Engineer: How does a small helical binder grip a surface that mixes exposed aromatic and aliphatic side chains with polar ones? The target is a DUF5675 family protein from Aeromonas, and the binder is a 78-residue minibinder.

Target: MHFELKTHNIDGVGNFGSLFLDGELIARTCEREWLNNHPKKSCIPEGTYAMIPYESPSMGLCYALVNPELGVTLESAPGKRAHIVLQAGNFPVDVEGSIALGTTWHASSWGVKESRRAIFKFNEEFGLHKGLEHTLTITRLL

Starting binder: SRREVVKQARRLAREFAKSGHKSAAKEFARIFESLLKSPKSKIPKKIKEAIKKFRKKFGDELAPQAFPVLINFLDEVQ

Computed backbone of the complex, before any changes:
Amino acid sequence: MHFELKTHNIDGVGNFGSLFLDGELIARTCEREWLNNHPKKSCIPEGTYAMIPYESPSMGLCYALVNPELGVTLESAPGKRAHIVLQAGNFPVDVEGSIALGTTWHASSWGVKESRRAIFKFNEEFGLHKGLEHTLTITRLL
Amino acid sequence: SRREVVKQARRLAREFAKSGHKSAAKEFARIFESLLKSPKSKIPKKIKEAIKKFRKKFGDELAPQAFPVLINFLDEVQ
């Protein structure tokens, strides 16, 4: 499947997005702000990524995002970002350049809600444990 | 739908006023009315500037409440 993530950067706060499949809203997202792809401090660049099953040492089985031409690799490499995944988290501080999924926007803070439910539902519905691979296109609109 | 986003915007302005944030209510209403009159091609830039100005004037306690309504409008016009 091909997912689209439309994000909106808020300087000094974070990068907040809406995840679509075939024009249908699936989830809201929360990332670190855009800081020139700096490891652990920045969200990842705009572009198209492979979304692949990955066994994270810290989180177990998850979806990783990979595009070596954009400096995002599956495994650590000099000058590259690695272990960028779809994960649980409600606020930008909860992730180190990865993408947190939520069911909705947080009511009164810059973040998302119900992230553990959102990530569990996404991984189950789109076949993480079946080894299914996808693509994700990220566009930063604002 | 566009009609639903308009209802959301009007509800938010009323909620700002009810919580004592009358200046935020007035400014949000002005922003949204301007968006309704704007060509589709200008809406992304106008929303970006509106969020920046609203956040600067009213802070990170109120701006997150306005953000979802403005993004819902952006999604509706794309």
């Amino acid at each position: 499947m091909h997912f689209e993530l439309k994000t909106h950067n808020i300087d000094g706060v974070g990068n907040f997005g809406s995840l679509f499949l075939d024009g249908e809203l699936i989830a809201r997202t929360c990332e670190r702000e855009w800081l020139n792809n700096h490891p652990k401090k920045s969200c990842i660049p705009e572009g198209t990524y492979a979304m692949i099953p990955y066994e994270s040492p810290s989180m177990g089985l998850c979806y990783a995002l990979v595009n070596p031409e954009l400096g995002v690799t599956l495994e650590s490499a000099p000058g590259k970002r690695a272990h960028i995944v779809l994960q649980a988290g409600n606020f930008p501080v909860d992730v180190e350049g990865s993408i947190a999924l939520g069911t909705t926007w947080h009511a009164s803070s810059w973040g998302v809600k119900e992230s553990r439910r959102a990530i569990f539902k996404f991984n189950e519905e789109f076949g993480l444990h079946k080894g299914l691979e996808h693509t994700l296109t990220i566009t930063r609109l604002l | 739908s566009r009609r639903e986003v308009v209802k959301q915007a009007r509800r938010l302005a009323r909620e700002f006023a009810k919580s004592g944030h009358k200046s935020a209510a007035k400014e949000f209403a002005r922003i949204f009315e301007s968006l309704l009159k704007s060509p589709k091609s200008k809406i992304p830039k106008k929303i970006k500037e509106a969020i920046k100005k609203f956040r600067k004037k009213f802070g990170d306690e109120l701006a997150p409440q306005a953000f979802p309504v403005l993004i819902n409008f952006l999604d509706e016009v794309q």

Analyst: No binding was measured; every structure and outcome here is a prediction. The target offers His8, Ile10 and Phe16 on strands, a loop bearing Trp105 and Trp110, and a tail ending in Leu141 and Leu142. The binder meets them with helices 3 and 4 and the loop between.

Engineer: How should the binder variant P68A+I71V rank against the start?

Analyst: Above it in predicted binding, so it becomes the current lead. In helix 4, Ala68 still rests against target Trp105 and Val71 against target His8, while binder Gln65 now reaches target Ala107. Smaller side chains may let the helix settle better, though neither mutation can be credited alone.

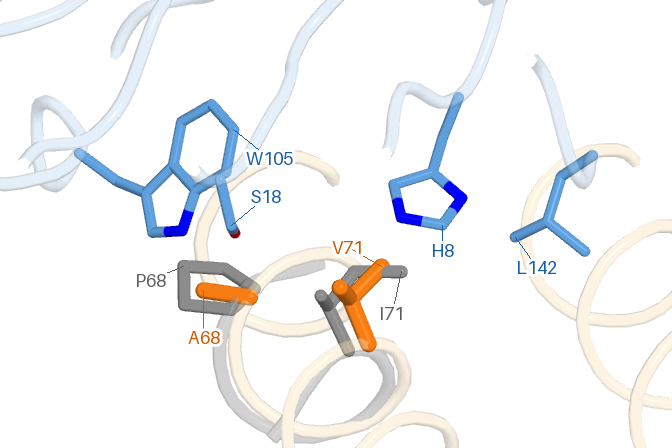
P68A and I71V near target His8 and Trp105, with old side chains gray, new ones orange and target residues blue. Only one of the repeated predictions is pictured each time, with dashes for its possible hydrogen bonds; the discussion ignores those that don't recur across predictions.

Engineer: True or false: adding P64A+F67L strengthens binding.

Analyst: False; predicted binding is far weaker. Ala64 keeps the proline's contacts with target Ser109 and Trp110. Phe67, however, spans target His8, Ile10, Phe16, Trp105 and Trp110, and leucine reaches only Ile10 and Trp110. Losing the broad ring is the likelier cost.

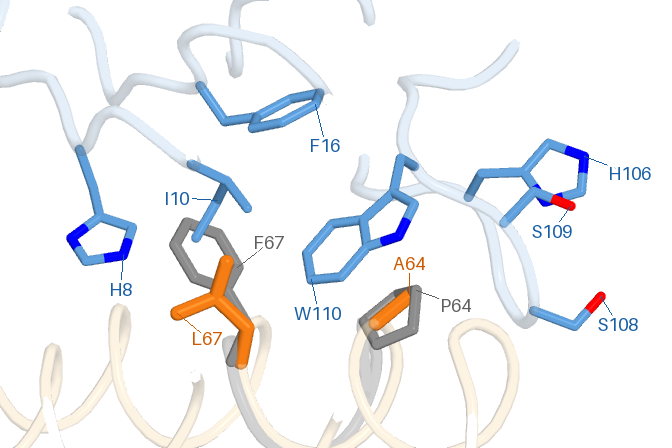
P64A and F67L with target His8, Ile10, Phe16 and Trp110.

Engineer: Is binding impaired by D60S+L74I?

Analyst: Yes, it is predicted to be. Asp60, in the binder's loop, hydrogen-bonds to target Trp110 and lies against it; the shorter serine only grazes it. Ile74 adds target Leu141 to its Leu142 contact, apparently without making up the loss.

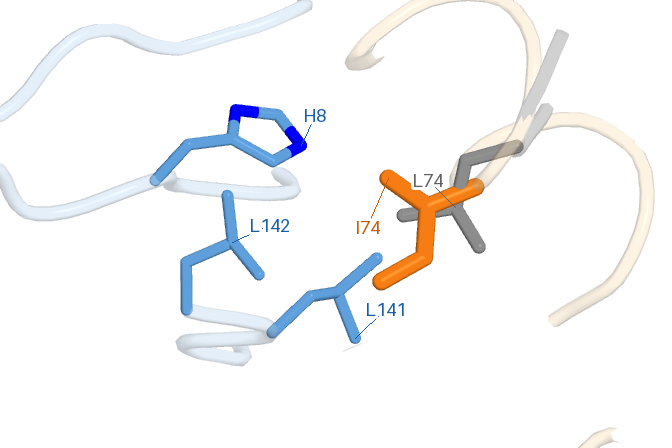
L74I beside target His8, Leu141 and Leu142.

Engineer: Describe the change in affinity from I51Y+V71I.

Analyst: Predicted affinity falls sharply. Tyr51 in helix 3 presses on target Ile10 and Trp110, where isoleucine had little contact, and Ile71 adds target Trp105. But binder Phe67 loses Trp105, so the extra bulk may displace existing packing.

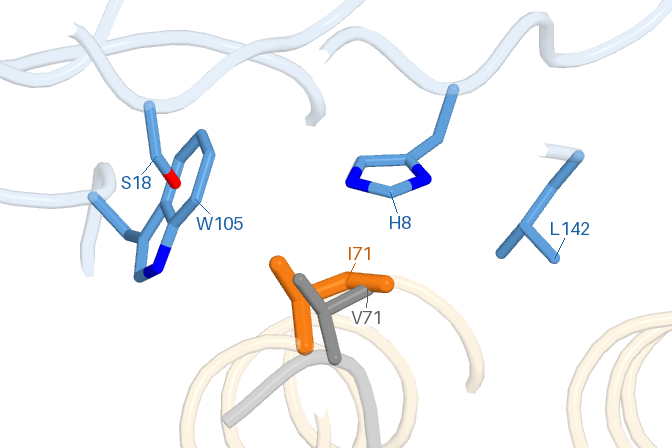
V71I with target His8, Ser18, Trp105 and Leu142.

Engineer: Would R55W+A68E bind any differently from the current lead?

Analyst: Yes, far more weakly in the prediction, and no reliable pose emerges. In the lead, Arg55 lies along target Ile10 and hydrogen-bonds to the backbone of target Asp11. Tryptophan lacks that flexible reach, and Glu68 would put a charge against target Trp105. Either could be responsible.

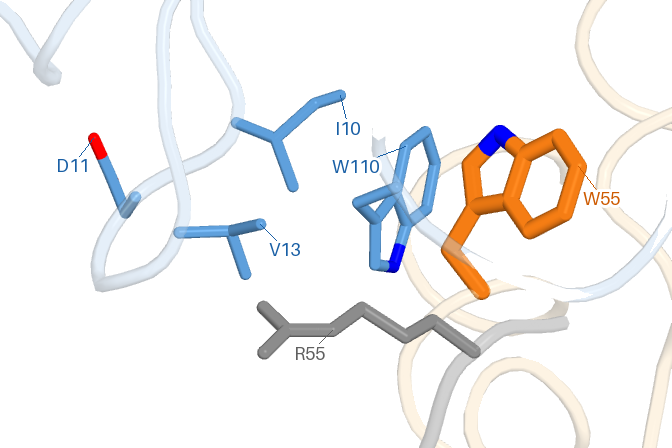
R55W overlaid on the lead's pose, near target Ile10, Asp11 and Trp110.

Engineer: Where does F67L+D75E rank?

Analyst: Level with the current lead in predicted binding, so the lead stays. Leu67 again holds only target Ile10 and Trp110. Asp75 scarcely engages the target, whereas the longer Glu75 hydrogen-bonds to His8 and Ser18 and leans on Phe20. That may offset the missing ring.

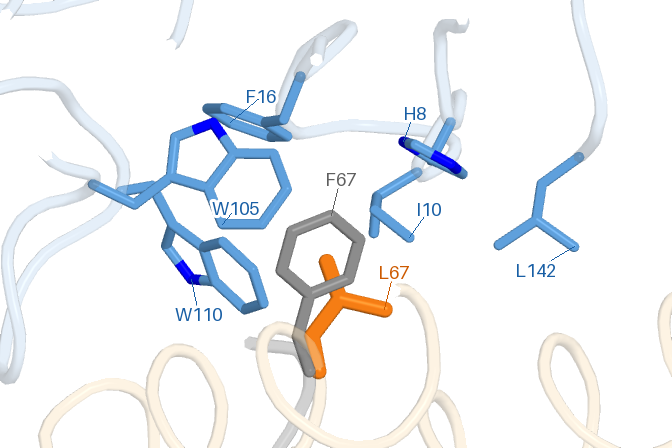
F67L among target His8, Ile10, Phe16, Trp105 and Trp110.

Engineer: True or false: I51L+L74P strengthens binding.

Analyst: False; the model has it much weaker. Leu51 stays marginal, while Pro74 gives up target Leu142. Proline lacks a backbone NH and may distort helix 4, which would fit binder Asn72 losing its hydrogen bond to target Arg28.

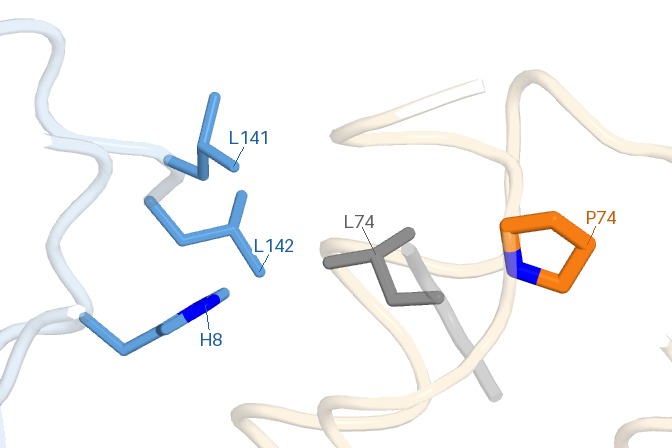
L74P near target His8, Leu141 and Leu142.

Engineer: Does R55V+A63N impair binding?

Analyst: Yes, severely by prediction, with the binder's placement left uncertain. Valine cannot make Arg55's hydrogen bond to target Asp11, and asparagine brings a larger, polar group where Ala63 sits against target Trp110. Both are plausible costs.

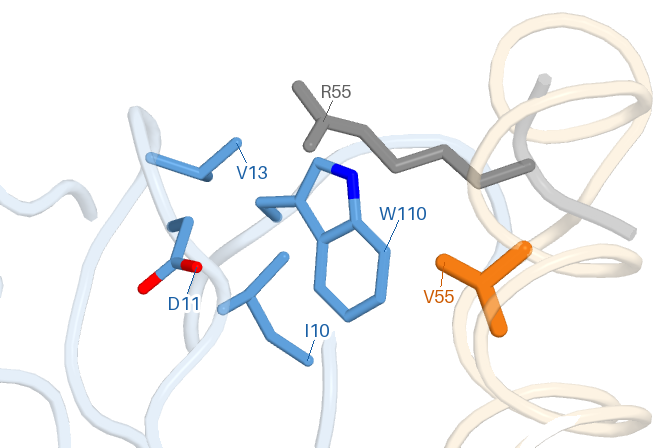
R55V overlaid on the lead's pose, near target Ile10, Asp11 and Trp110.

Engineer: What happens to affinity with F67L+L74M?

Analyst: Predicted affinity drops steeply. Met74 spreads across target His8, Leu141 and Leu142, but Leu67 again leaves target Phe16 and Trp105. More nonpolar contact at the tail seems a poor substitute for the central ring.

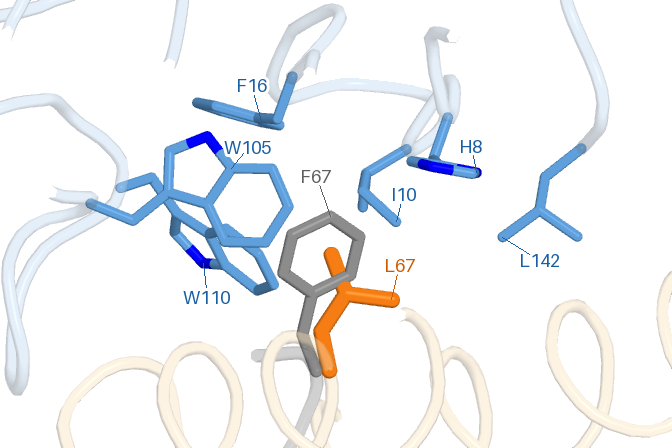
F67L facing target His8, Ile10, Phe16, Trp105 and Trp110.

Engineer: Would A68V+L74I bind any differently?

Analyst: Yes, it is expected to bind much more weakly. Val68 still meets target Trp105, but Ile74 only skims the target's tail, and binder Arg55 loses target Ile10 and Asp11. Both new side chains are beta-branched, which helices tolerate less well, and they may shift the fit.

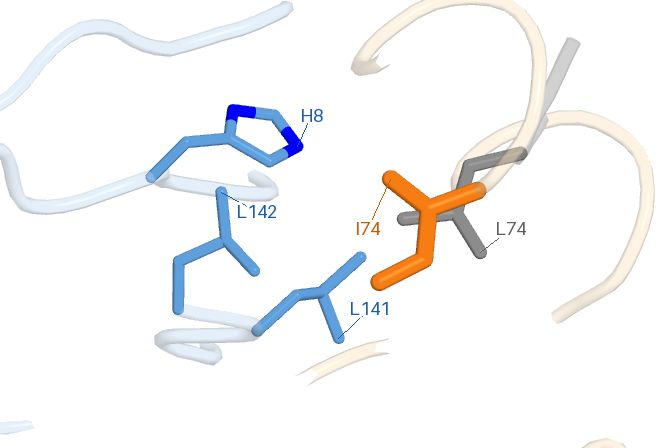
L74I with target His8, Leu141 and Leu142.

Engineer: How does V71L+Q78D rank?

Analyst: Far below the current lead in predicted binding. Asp78, at the binder's end, gains a salt bridge with target Lys6, though exposed ion pairs often add little. Leu71 reaches target Trp105 while binder Phe67 loses it, suggesting crowding.

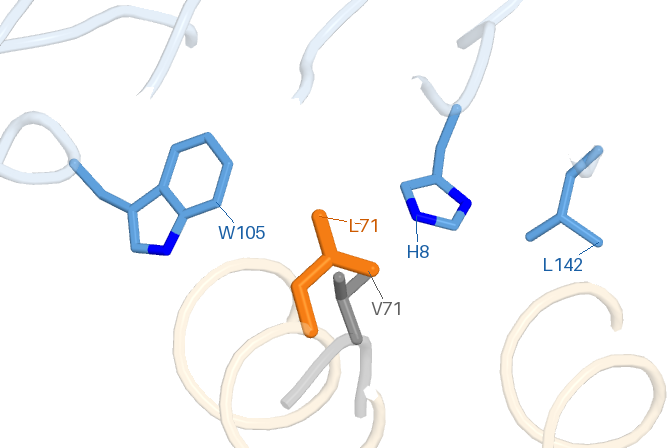
V71L beside target His8, Trp105 and Leu142.

Engineer: True or false: R55Y+V71I strengthens binding.

Analyst: False; predicted binding is far weaker, with no trustworthy pose. Ile71 is compatible with docking in the starting design, so suspicion falls on Tyr55, whose rigid ring probably cannot follow arginine along target Ile10 to Asp11.

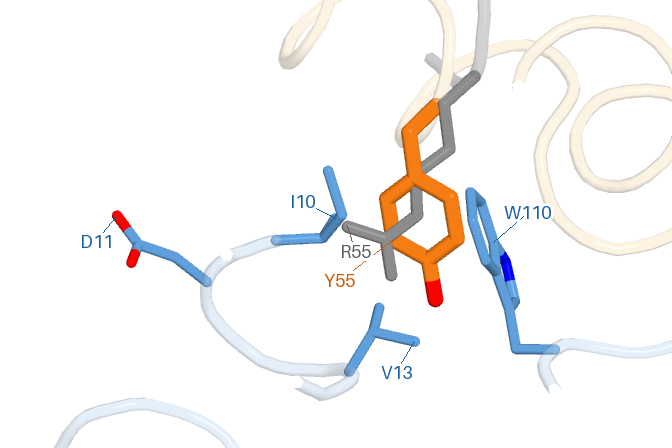
R55Y overlaid on the lead's pose, near target Ile10, Asp11 and Trp110.

Engineer: Is binding impaired by Q65L+F67Y?

Analyst: Yes, heavily, in the model. Tyr67 hydrogen-bonds to target His8 and the Phe16 backbone but loses Ile10, and Leu65 all but leaves target Ala107. Those bonds may not repay the cost of taking a hydroxyl out of water, though the two mutations cannot be separated.

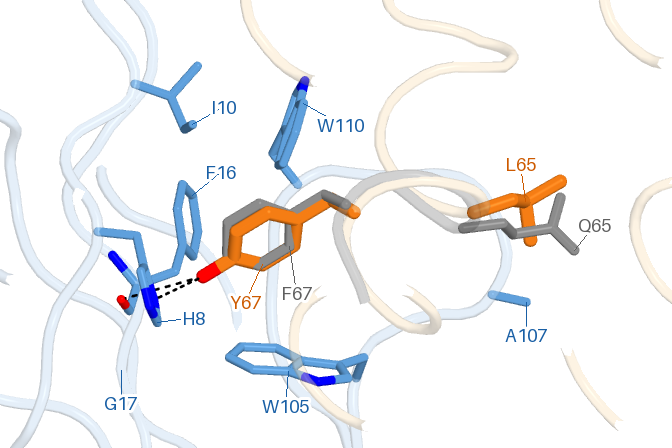
Q65L and F67Y with target His8, Ile10, Phe16 and Ala107.

Engineer: Describe the effect of L74F+Q78Y on affinity.

Analyst: Predicted affinity falls. Phe74 trades target Leu142 for His8 and Leu141, and Tyr78 finds no lasting partner where glutamine brushes target Lys6. The contacts don't clearly explain the drop.

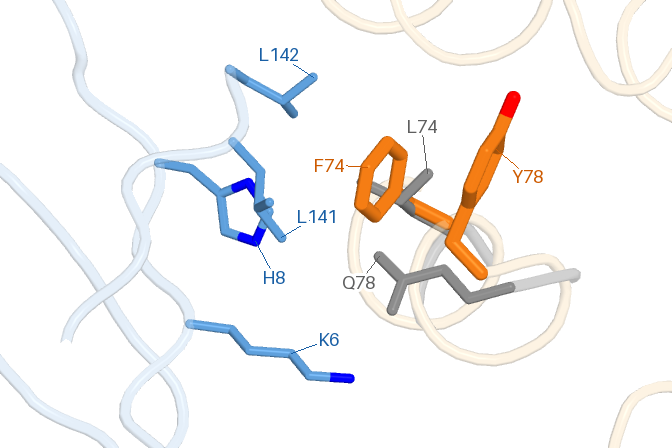
L74F and Q78Y near target Lys6, His8, Leu141 and Leu142.

Engineer: Would D60L+Q65V bind any differently?

Analyst: Yes, far more weakly, as computed. Leu60 cannot accept a hydrogen bond from target Trp110 and hardly meets it, while Val65 retains little of Gln65's contact with target Ala107. Nonpolar replacements appear to suit this loop poorly.

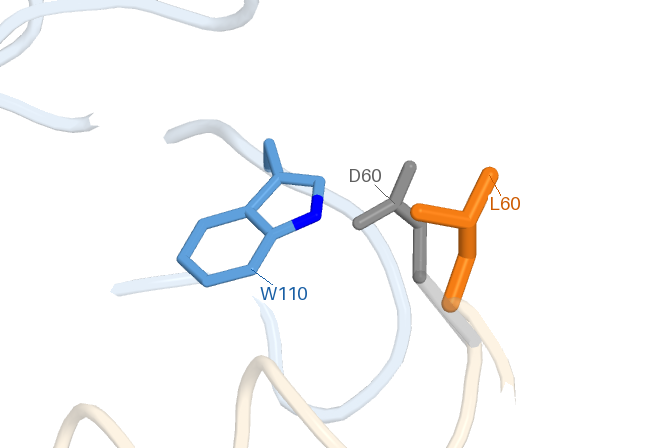
D60L beside target Trp110.

Engineer: Where does D60E+F67I rank?

Analyst: Far below the current lead in predicted binding. Glu60 keeps the hydrogen bond to target Trp110 but not the packing. Ile67 holds only Trp110 of the ring's former partners, probably the greater loss.

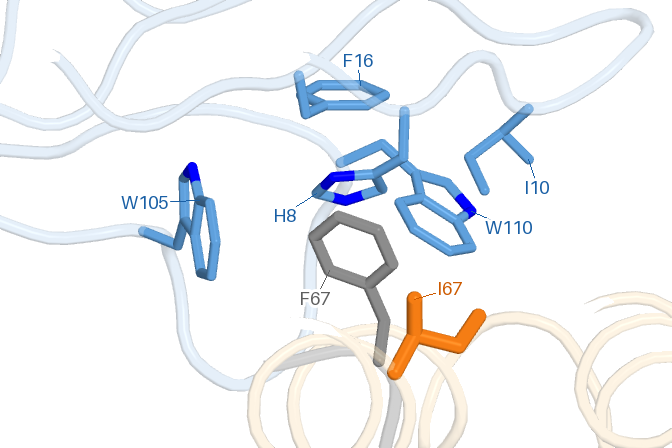
F67I among target His8, Ile10, Phe16, Trp105 and Trp110.

Engineer: True or false: P64A+V71I strengthens binding.

Analyst: False; predicted binding is essentially unchanged, and the lead stays. Ala64 preserves contact with target Ser109 and Trp110. Ile71 adds target Trp105, this time without binder Phe67 losing it. That tolerance points toward Leu67 and Tyr51 as the trouble in the earlier pairings.

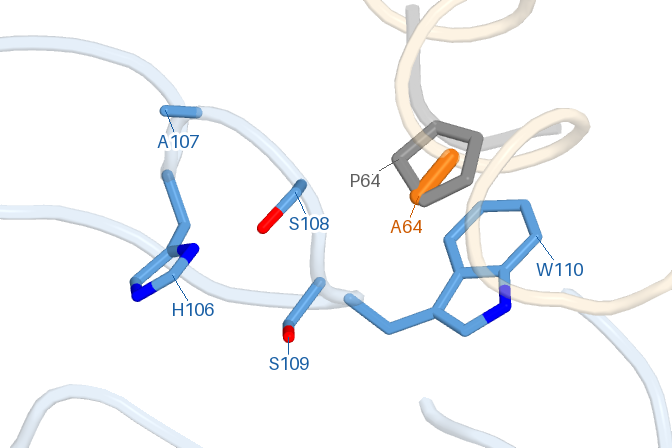
P64A along the target loop from His106 to Trp110.

Engineer: Does Q65S+F67I impair binding?

Analyst: Yes, greatly, according to the prediction. Ser65 hydrogen-bonds to the backbone of target Ala107, but Ile67 again touches only target Trp110. The polar gain apparently cannot replace the ring's packing.

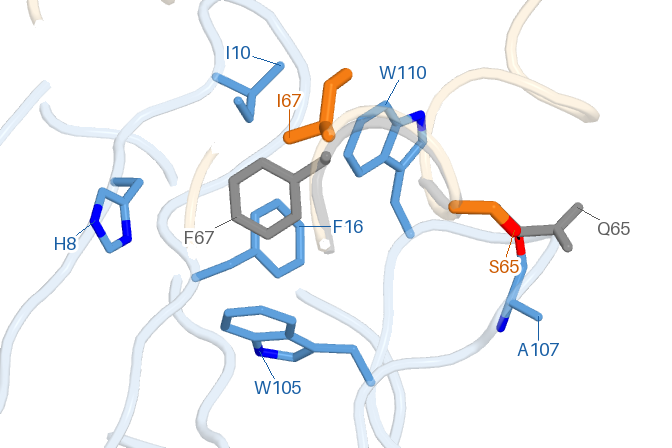
Q65S and F67I with target Phe16, Trp105, Ala107 and Trp110.

Engineer: Describe the change in affinity from A13T+K48H.

Analyst: Predicted affinity rises, making this the current lead. Lys48 in helix 3 lies against target Leu142 and hydrogen-bonds to its backbone. His48 instead hydrogen-bonds to target His8 and nestles against both Leu141 and Leu142. Binder Asn72 also gains a hydrogen bond to target Trp105, and binder Asp75 one to target Ser18. Position 13, in helix 1, has no stable target contact before or after, so His48 is the likelier cause, though it is not tested alone.

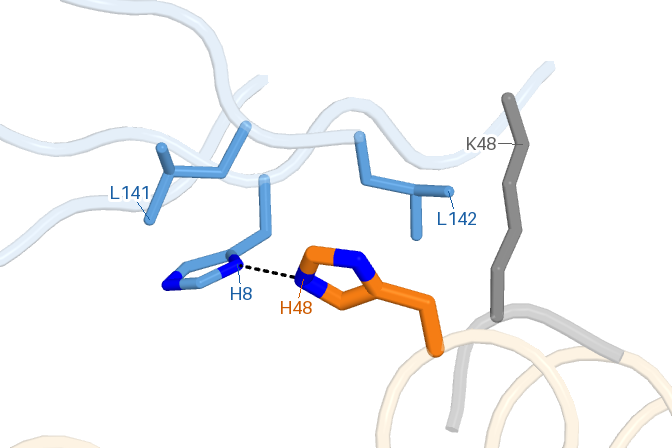
K48H beside target His8, Leu141 and Leu142.

Engineer: Which design is best overall?

Analyst: That one, carrying A13T+K48H+P68A+I71V. It is predicted to bind far better than the start, with a confidently modelled interface.

Final binder: SRREVVKQARRLTREFAKSGHKSAAKEFARIFESLLKSPKSKIPKKIHEAIKKFRKKFGDELAPQAFAVLVNFLDEVQ

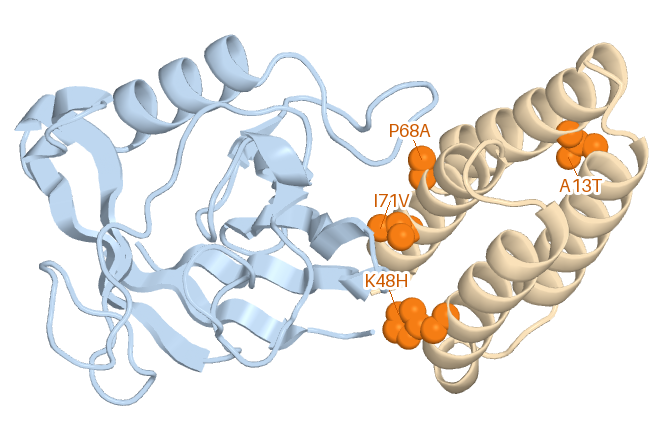
The final complex, with the target pale blue, the binder pale orange and side chains that differ from the start as orange spheres.

Engineer: So what does this target want from a binder?

Analyst: The predictions favor phenylalanine at binder position 67, spanning the target's aromatic patch and Ile10, with compact neighbors such as Ala63, Ala68 and Val71, and proline or alanine at 64. Around that core they favor well-placed hydrogen bonds: binder Arg55 to the target Asp11 backbone, Asp60 to target Trp110, and His48 to target His8. Binder Asn72 and an acid at 75 cover the polar edge, where Asp75 pairs with target Arg28.

They disfavor replacing Arg55 or Asp60, adding bulk at 51 or 68, and putting proline at 74. Replacing Phe67 breaks even only as leucine alongside Glu75. These mutations all come in pairs, so individual preferences are inferences, but added contacts at the rim rarely seem to pay when the central packing suffers.